A tryptophan lies on a beta strand of the target, a DUF3558 domain-containing protein from Allosaccharopolyspora coralli, amid small side chains and bordered by charged loops. A 63-residue minibinder lays the third of its three helices across this surface.

Target sequence: MKMRLKSCALVASATVLTAGCAAGGSGSPEAQQQPPERPGNSISVSNPKNAAGPEVCQLLPPDAAAQVGVEPNGEVDDKNINPDAPDTCAWESSDGSLSVSFAPVEGRSLQAYYDTKNQYQTYEEFEISGHPAVIATKDDTMNGSCDVWVATKPDQVVGSTVFLPSEDSGEVDPCEVNKKMFELSMPSWPAA

Starting binder: VTRRAILEFLFGLVDDEDFRDYLVEEFEEEFGDDDDGDYTDDEIRERKRFLYKKLFRYQLANP

Predicted starting complex, target first:
């Protein structure tokens, strides 16, 4: 039996319960991240943006698309098991091997990710372009994908997923590509 | 390696049977159900990308 693609057939380790100990470096005190203390959120955003006002595919300007390596015209994906879920826009490289996306989420605080950090195999809190942000990715980012969530204002986040070409896996950090998308794009988003 | 293996891997990332059923239906609609062997590396990448996009969109409502 040739395990031609062991990485694809890793269902064998079916114990999703093994994770949860990858939080070595970002262990700040948990007191600030308890959600029940405030009905809104405790997230401070000094230069708030409203990413939900524009059409979703306008969130990645053509100049940013070129620097990321994707075609400037995105495609809206409004298909979701939850009909109330926000739309996403996805952009792909010309050969379809690189994929990036943005999705604004109204009524969501970054606190939601602080509160569920143990559900993510790759989790890191940081700041990008003066905005609080997290990497919160269910899978190992060595597999070539990374999800980042950025607070544009206290009650709005933008999510982004990056999926790398296979030839870049292990050489390019998908989370760094994801951070670059936000850095190149957020200045163009309207002020809140 | 196979259709089943890829889907079972994604199933391990979420604990939601309705979403797992949704993944199967979307996968069959996109790629068909005629799948007799191991995928090539390109086919695996395409299918994982498709499923990860579905997972991301699911998480927009289920962080």
């Amino acid at each position: 039996m040739k395990m031609r693609l062991k990485s694809c057939a890793l269902v064998a380790s079916a114990t999703v319960l093994t994770a949860g100990c990858a939080a070595g470096g970002s262990g700040s005190p948990e007191a600030q991240q308890q959600p029940p203390e405030r009905p809104g959120n405790s997230i401070s955003v000094s230069n708030p943006k409203n990413a939900a006002g524009p059409e979703v595919c306008q969130l990645l300007p053509p100049d940013a698309a070129a620097q990321v390596g994707v075609e400037p015209n995105g495609e809206v994906d409004d298909k979701n098991i939850n009909p109330d879920a926000p739309d996403t826009c996805a952009w792909e490289s010309s050969d379809g091997s690189l994929s990036v996306s943005f999705a604004p989420v109204e009524g969501r605080s970054l606190q939601a990710y602080y509160d569920t950090k143990n559900q993510y195999q790759t989790y890191e809190e940081f700041e990008i372009s003066g905005h609080p942000a997290v990497i919160a990715t269910k899978d190992d980012t060595m597999n070539g994908s990374c999800d980042v969530w950025v607070a544009t204002k206290p009650d709005q986040v933008v999510g982004s997923t990056v999926f790398l070409p296979s030839e870049d896996s292990g050489e390019v950090d998908p989370c760094e590509v994801n951070k670059k998308m936000f850095e190149l794009s957020m200045p163009s988003w309207p002020a809140a | 390696v196979t259709r089943r293996a890829i889907l079972e891997f994604l199933f391990g990332l979420v604990d939601d049977e309705d979403f797992r059923d949704y993944l199967v239906e979307e996968f069959e609609e996109e790629f068909g159900d005629d799948d007799d062997g191991d995928y090539t590396d390109d086919e695996i990448r395409e299918r994982k990308r498709f499923l990860y996009k579905k997972l991301f969109r699911y998480q927009l409502a289920n962080p």

All structures and binding outcomes here are computed, not measured. Each trial makes substitutions in the baseline, the best binder so far.

Would E8->Q + L13->D + Y39->W strengthen how the binder grips the target? Only L13, on helix 1, reaches the target, grazing K138 and D139. No, the predicted grip weakens. D13 rests against target K138, and its charge may be unwelcome near D139, though the three substitutions cannot be separated.

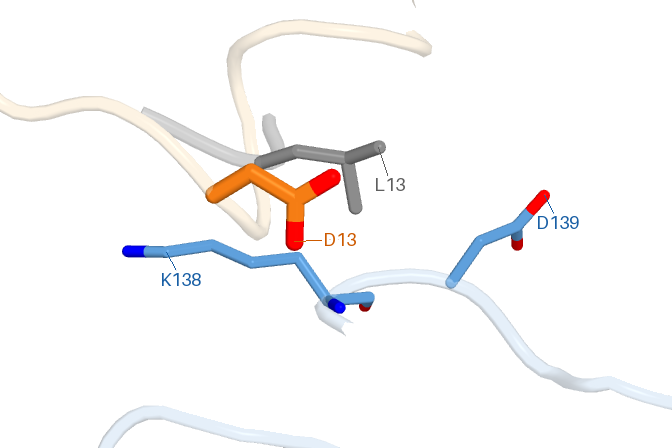
L13->D near target K138 and D139, with the old side chain gray, the new one orange and target residues blue. Here and below, any dashes link polar atoms that lie close in one sampled model; the text follows the consensus of the predictions, so the two can differ.

How does E8->V stack up against the baseline? E8, on helix 1, has no lasting target contact. Predicted binding is roughly level. Valine finds no partner either, which probably explains the indifference, and E8 stays.

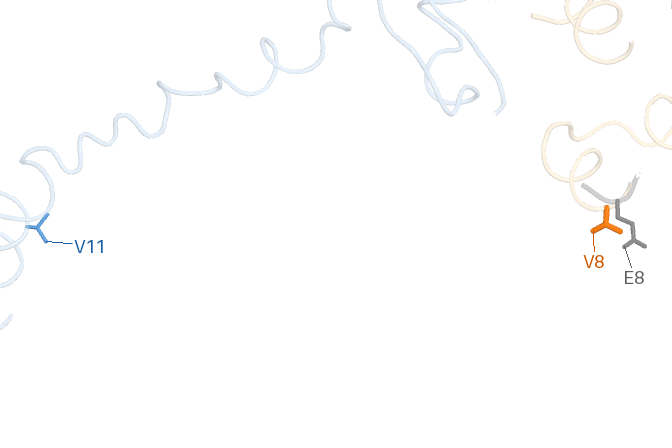
E8->V near target V11.

Would F56->I be considered an affinity-maturing change? F56, on helix 3, lies against the target's tryptophan, W149, along with A103, G159, S160 and T161. No, predicted affinity erodes sharply. The binder cannot be placed reliably, so its new contacts are unknown. A shorter, branched side chain probably cannot replace the flat ring.

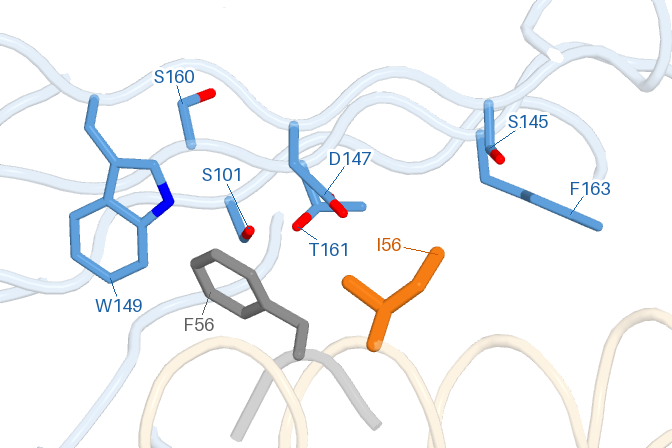
F56->I with target W149, S160 and T161.

Is E26->D + K48->H + F56->K expected to increase affinity? E26, on helix 2, forms a salt bridge with target K79; K48, on helix 3, grazes target N143 and F163; F56 covers the W149 patch. No, a large decrease is expected. The binder shifts, D26 loses the bridge, H48 meets target M142, and K56 pairs with target D147. That charge pair may be poor compensation for the ring's packing, but the other substitutions could contribute.

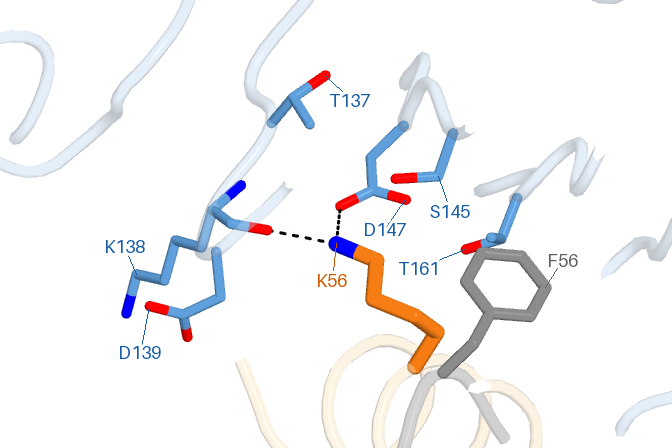
F56->K near target K138, D147 and T161, with the old binder overlaid on the new pose.

Does F9->L + D41->I + Y58->S leave binding unchanged? F9, on helix 1, touches target D139. On helix 3, D41 has no steady partner and Y58 brushes target N80 and I81. No, predicted binding falls steeply. L9 and S58 lose touch with the target, while I41 just reaches its S166. Removing two aromatic rings may cost support at the interface or within the binder.

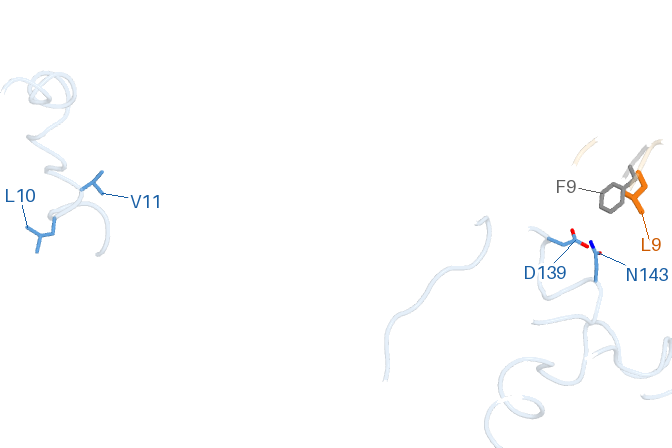
F9->L near target D139 and N143.

Is L55->W an improvement or a regression? L55, on helix 3, leans on target K138. It is a regression in predicted binding. W55 still meets K138, but binder Q59 loses that contact, and binder Y52 switches its hydrogen bond from target D139 to D147. The bulky ring seems to disturb its neighbours.

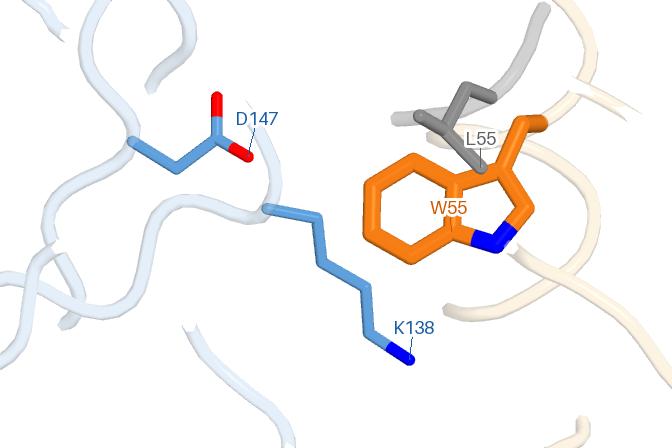
L55->W near target K138 and D147.

Would F56->Y strengthen the grip? The original ring sits against target A103, W149 and G159 through T161. No, the modelled grip is far weaker. The binder shifts, and Y56 touches target D147, W149 and T161 but leaves A103, G159 and S160. Tyrosine adds only a hydroxyl, suggesting a snug patch with little room for a polar tip.

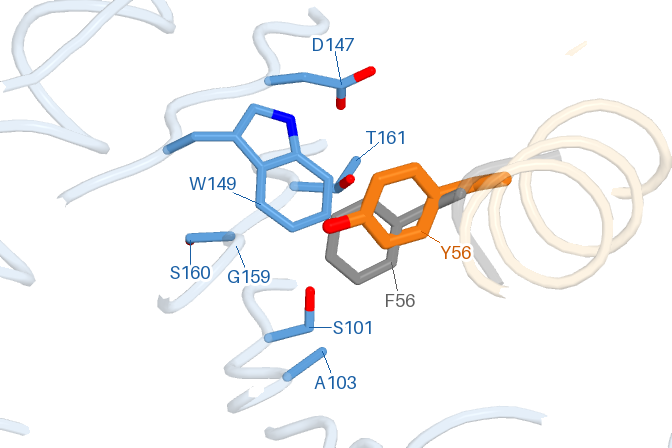
F56->Y among target A103, D147, W149 and T161.

How does I6->M + D38->M + R57->F compare with the baseline? I6, on helix 1, and loop residue D38 lack steady target contacts. R57, on helix 3, meets target N80 and T88 and forms a salt bridge with D77. Predicted binding is about level, so the baseline stands. F57 lies against D77 and T88, and neither methionine engages. New packing may offset the lost polar bonds.

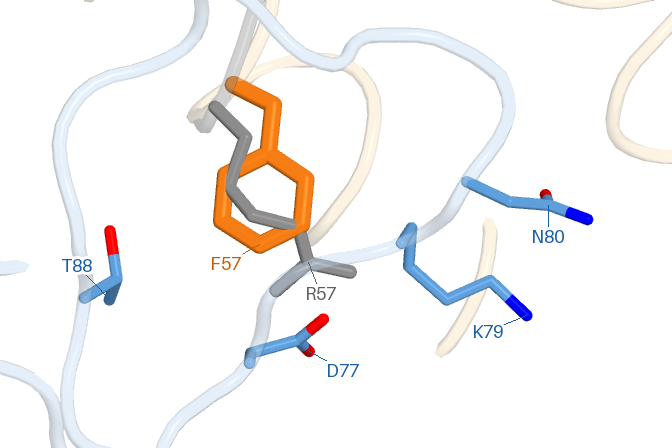
R57->F near target D77, N80 and T88.

Would Y22->L + I44->F + L60->M mature affinity? Y22, on helix 2, touches target I81. On helix 3, I44 has no steady partner, while L60 nestles against target P86, A103 and W149. No, computed affinity erodes badly. L22 and M60 keep those partners, M60 adds target T88, and F44 makes no lasting contact, yet the binder shifts. Leucine's shape may matter at 60, but these contacts do not single out a cause.

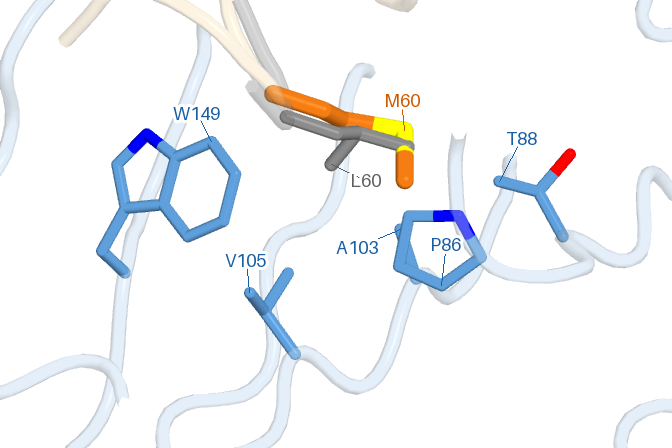
L60->M among target P86, T88, A103 and W149.

Is K48->M expected to increase affinity? The lysine only skims target N143 and F163. Yes, an increase is expected, and this becomes the baseline. M48 touches F163 lightly, while binder L13 gains contact with target D139 and binder R45 hydrogen-bonds to target S169. An uncharged side chain plausibly suits the aromatic neighbour, although the benefit may be indirect.

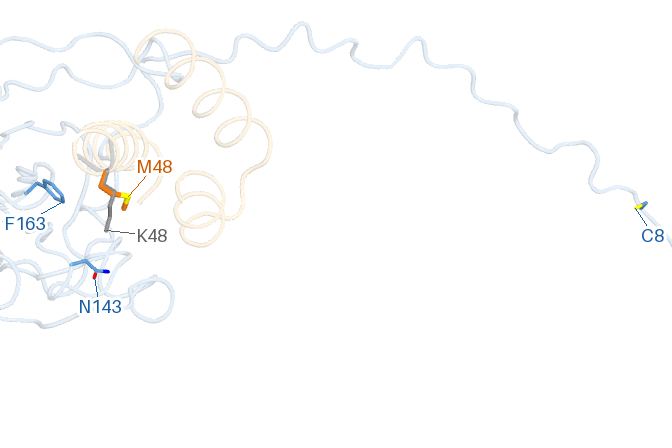
K48->M near target N143 and F163.

Does F19->Y + Q59->D + L60->E leave binding unchanged? F19, on helix 2, touches target I81; Q59, on helix 3, meets target K138 and W149; L60 lies against target P86, A103 and W149. No, predicted binding drops sharply. Y19 keeps I81 and D59 forms a salt bridge with K138, but E60 trades P86 and A103 for target V105 and R108. Placing charge on a nonpolar patch is a likely cost, though it is not tested alone.

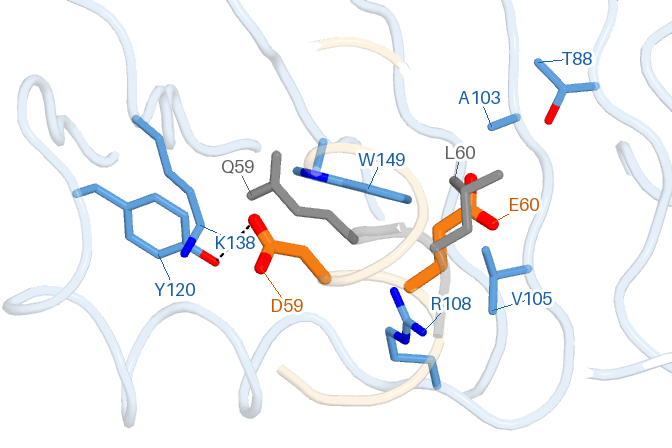
L60->E and Q59->D near target R108, K138 and W149.

Is V1->M an improvement or a regression? V1, at the binder's tip, has no steady partner. Neither; predicted binding is on par, and V1 stays. Methionine also makes no lasting contact, so it probably has little to offer here.

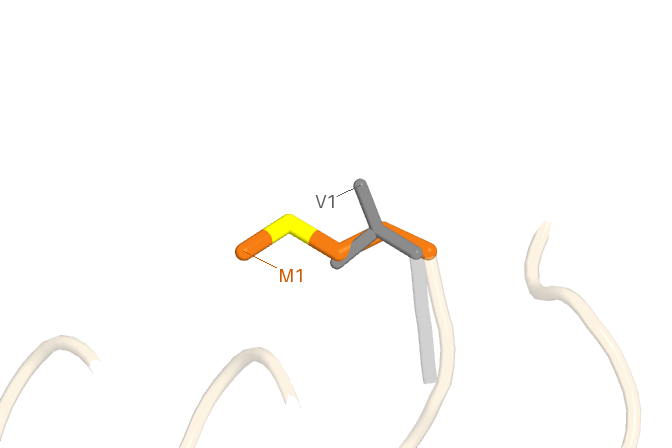
V1->M, with no target residue close enough to draw.

Would F9->H + R49->K + A61->T strengthen the grip? F9 touches target D139. On helix 3, R49 meets target S99 and F163 and hydrogen-bonds to the G96 backbone, while A61 touches target N82. Yes, predicted binding strengthens, and all three join the baseline. With the old contacts intact, H9 adds a hydrogen bond to D139 and touches target L5, K49 adds a salt bridge with target E92, and T61 reaches target A85. Better pairing with the target's acids may help, but no one substitution can take the credit.

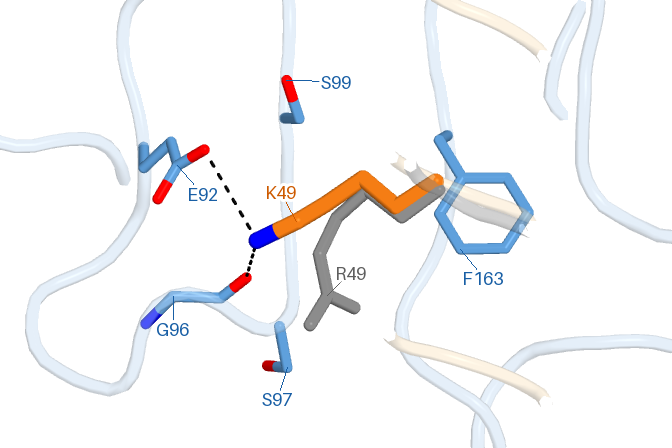
R49->K near target E92, G96, S99 and F163.

How does V1->M + D35->E + I44->L stack up against the baseline? V1 now brushes target M3, while loop residue D35 and helical I44 lack steady partners. Predicted binding is roughly level, and none is kept. The new side chains make no lasting target contacts, which likely explains the result.

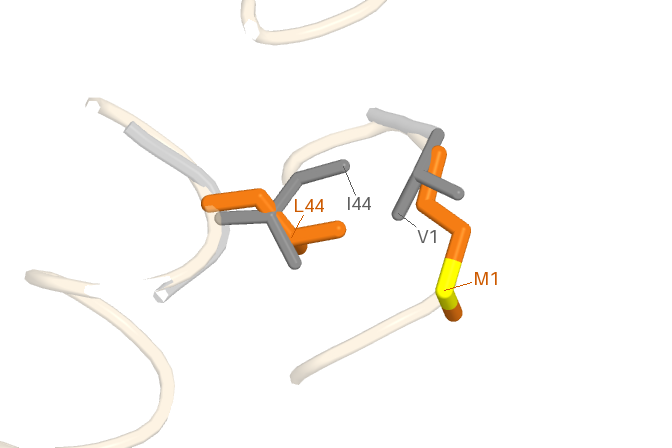
V1->M and I44->L, with the old binder overlaid on the new pose and no target residue close enough to draw.

Would K53->G count as affinity maturation? K53, on helix 3, forms a salt bridge with target E92 and a hydrogen bond with target S99. No, predicted affinity stays flat, and K53 remains. Glycine loses both bonds, perhaps tolerably because binder K49 also pairs with E92.

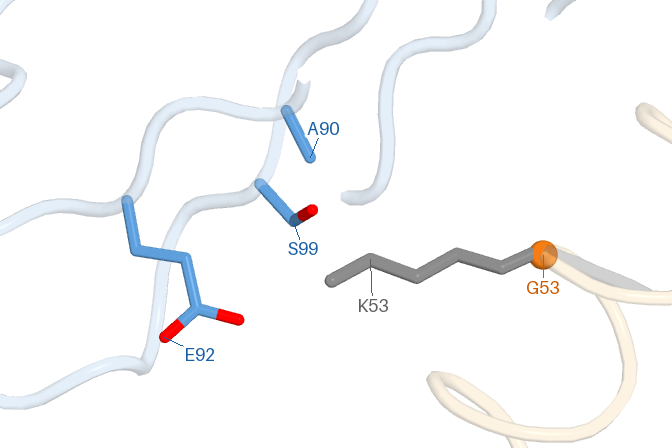
K53->G near target A90, E92 and S99.

Is L13->H expected to increase affinity? L13 now rests against target K138 and D139. No, a decrease is expected. H13 keeps both partners and adds a hydrogen bond to the K138 backbone, so the contacts do not explain the loss. Stripping water from a polar ring may cost more than the bond returns.

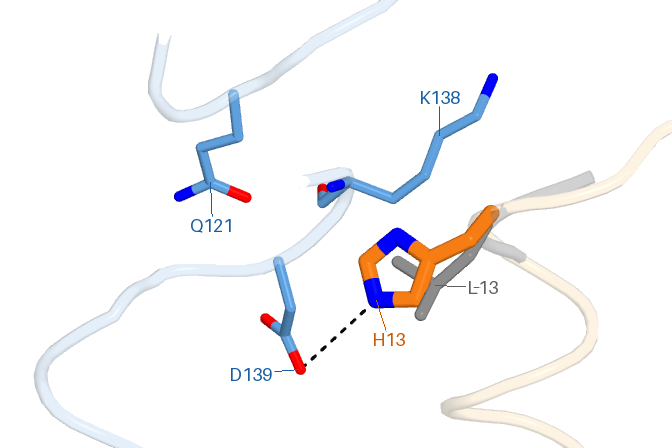
L13->H near target K138 and D139.

The best design overall carries F9->H + K48->M + R49->K + A61->T. It has a confidently modelled interface and is predicted to bind far better than the starting binder.

Final binder: VTRRAILEHLFGLVDDEDFRDYLVEEFEEEFGDDDDGDYTDDEIRERMKFLYKKLFRYQLTNP

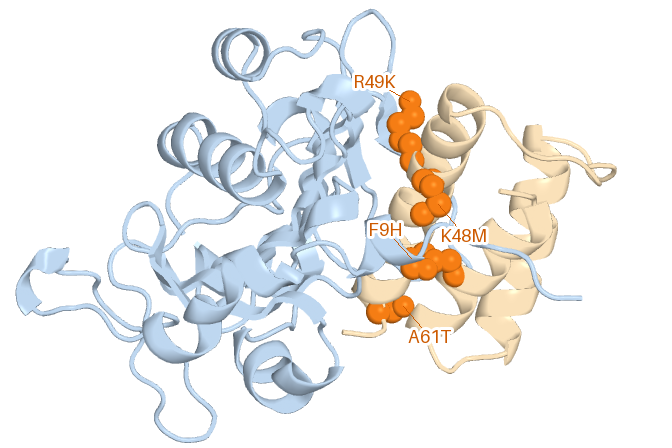
The final complex, with the target pale blue, the binder pale orange and side chains that differ from the start as orange spheres.

The predictions favor a binder whose third helix presents nonpolar side chains to the target's A103 and W149. Phenylalanine at binder position 56 is the clearest preference, while the case for leucine at 60 rests on combined substitutions. They also favor methionine over lysine at 48, beside target F163, and leucines at 13 and 55, beside target K138. Binder H9, K49 and T61 are favored as a set, with the first two pairing with target acids.

The changes to avoid, by these predictions, are reshaping or adding polarity to position 56, adding bulk at 55, making 13 polar and, less certainly, placing acids at 59 and 60. The salt bridges from binder positions 53 and 57 appear dispensable in the settings tried, and substitutions at largely unengaged positions such as 1 and 8 bring no predicted gain.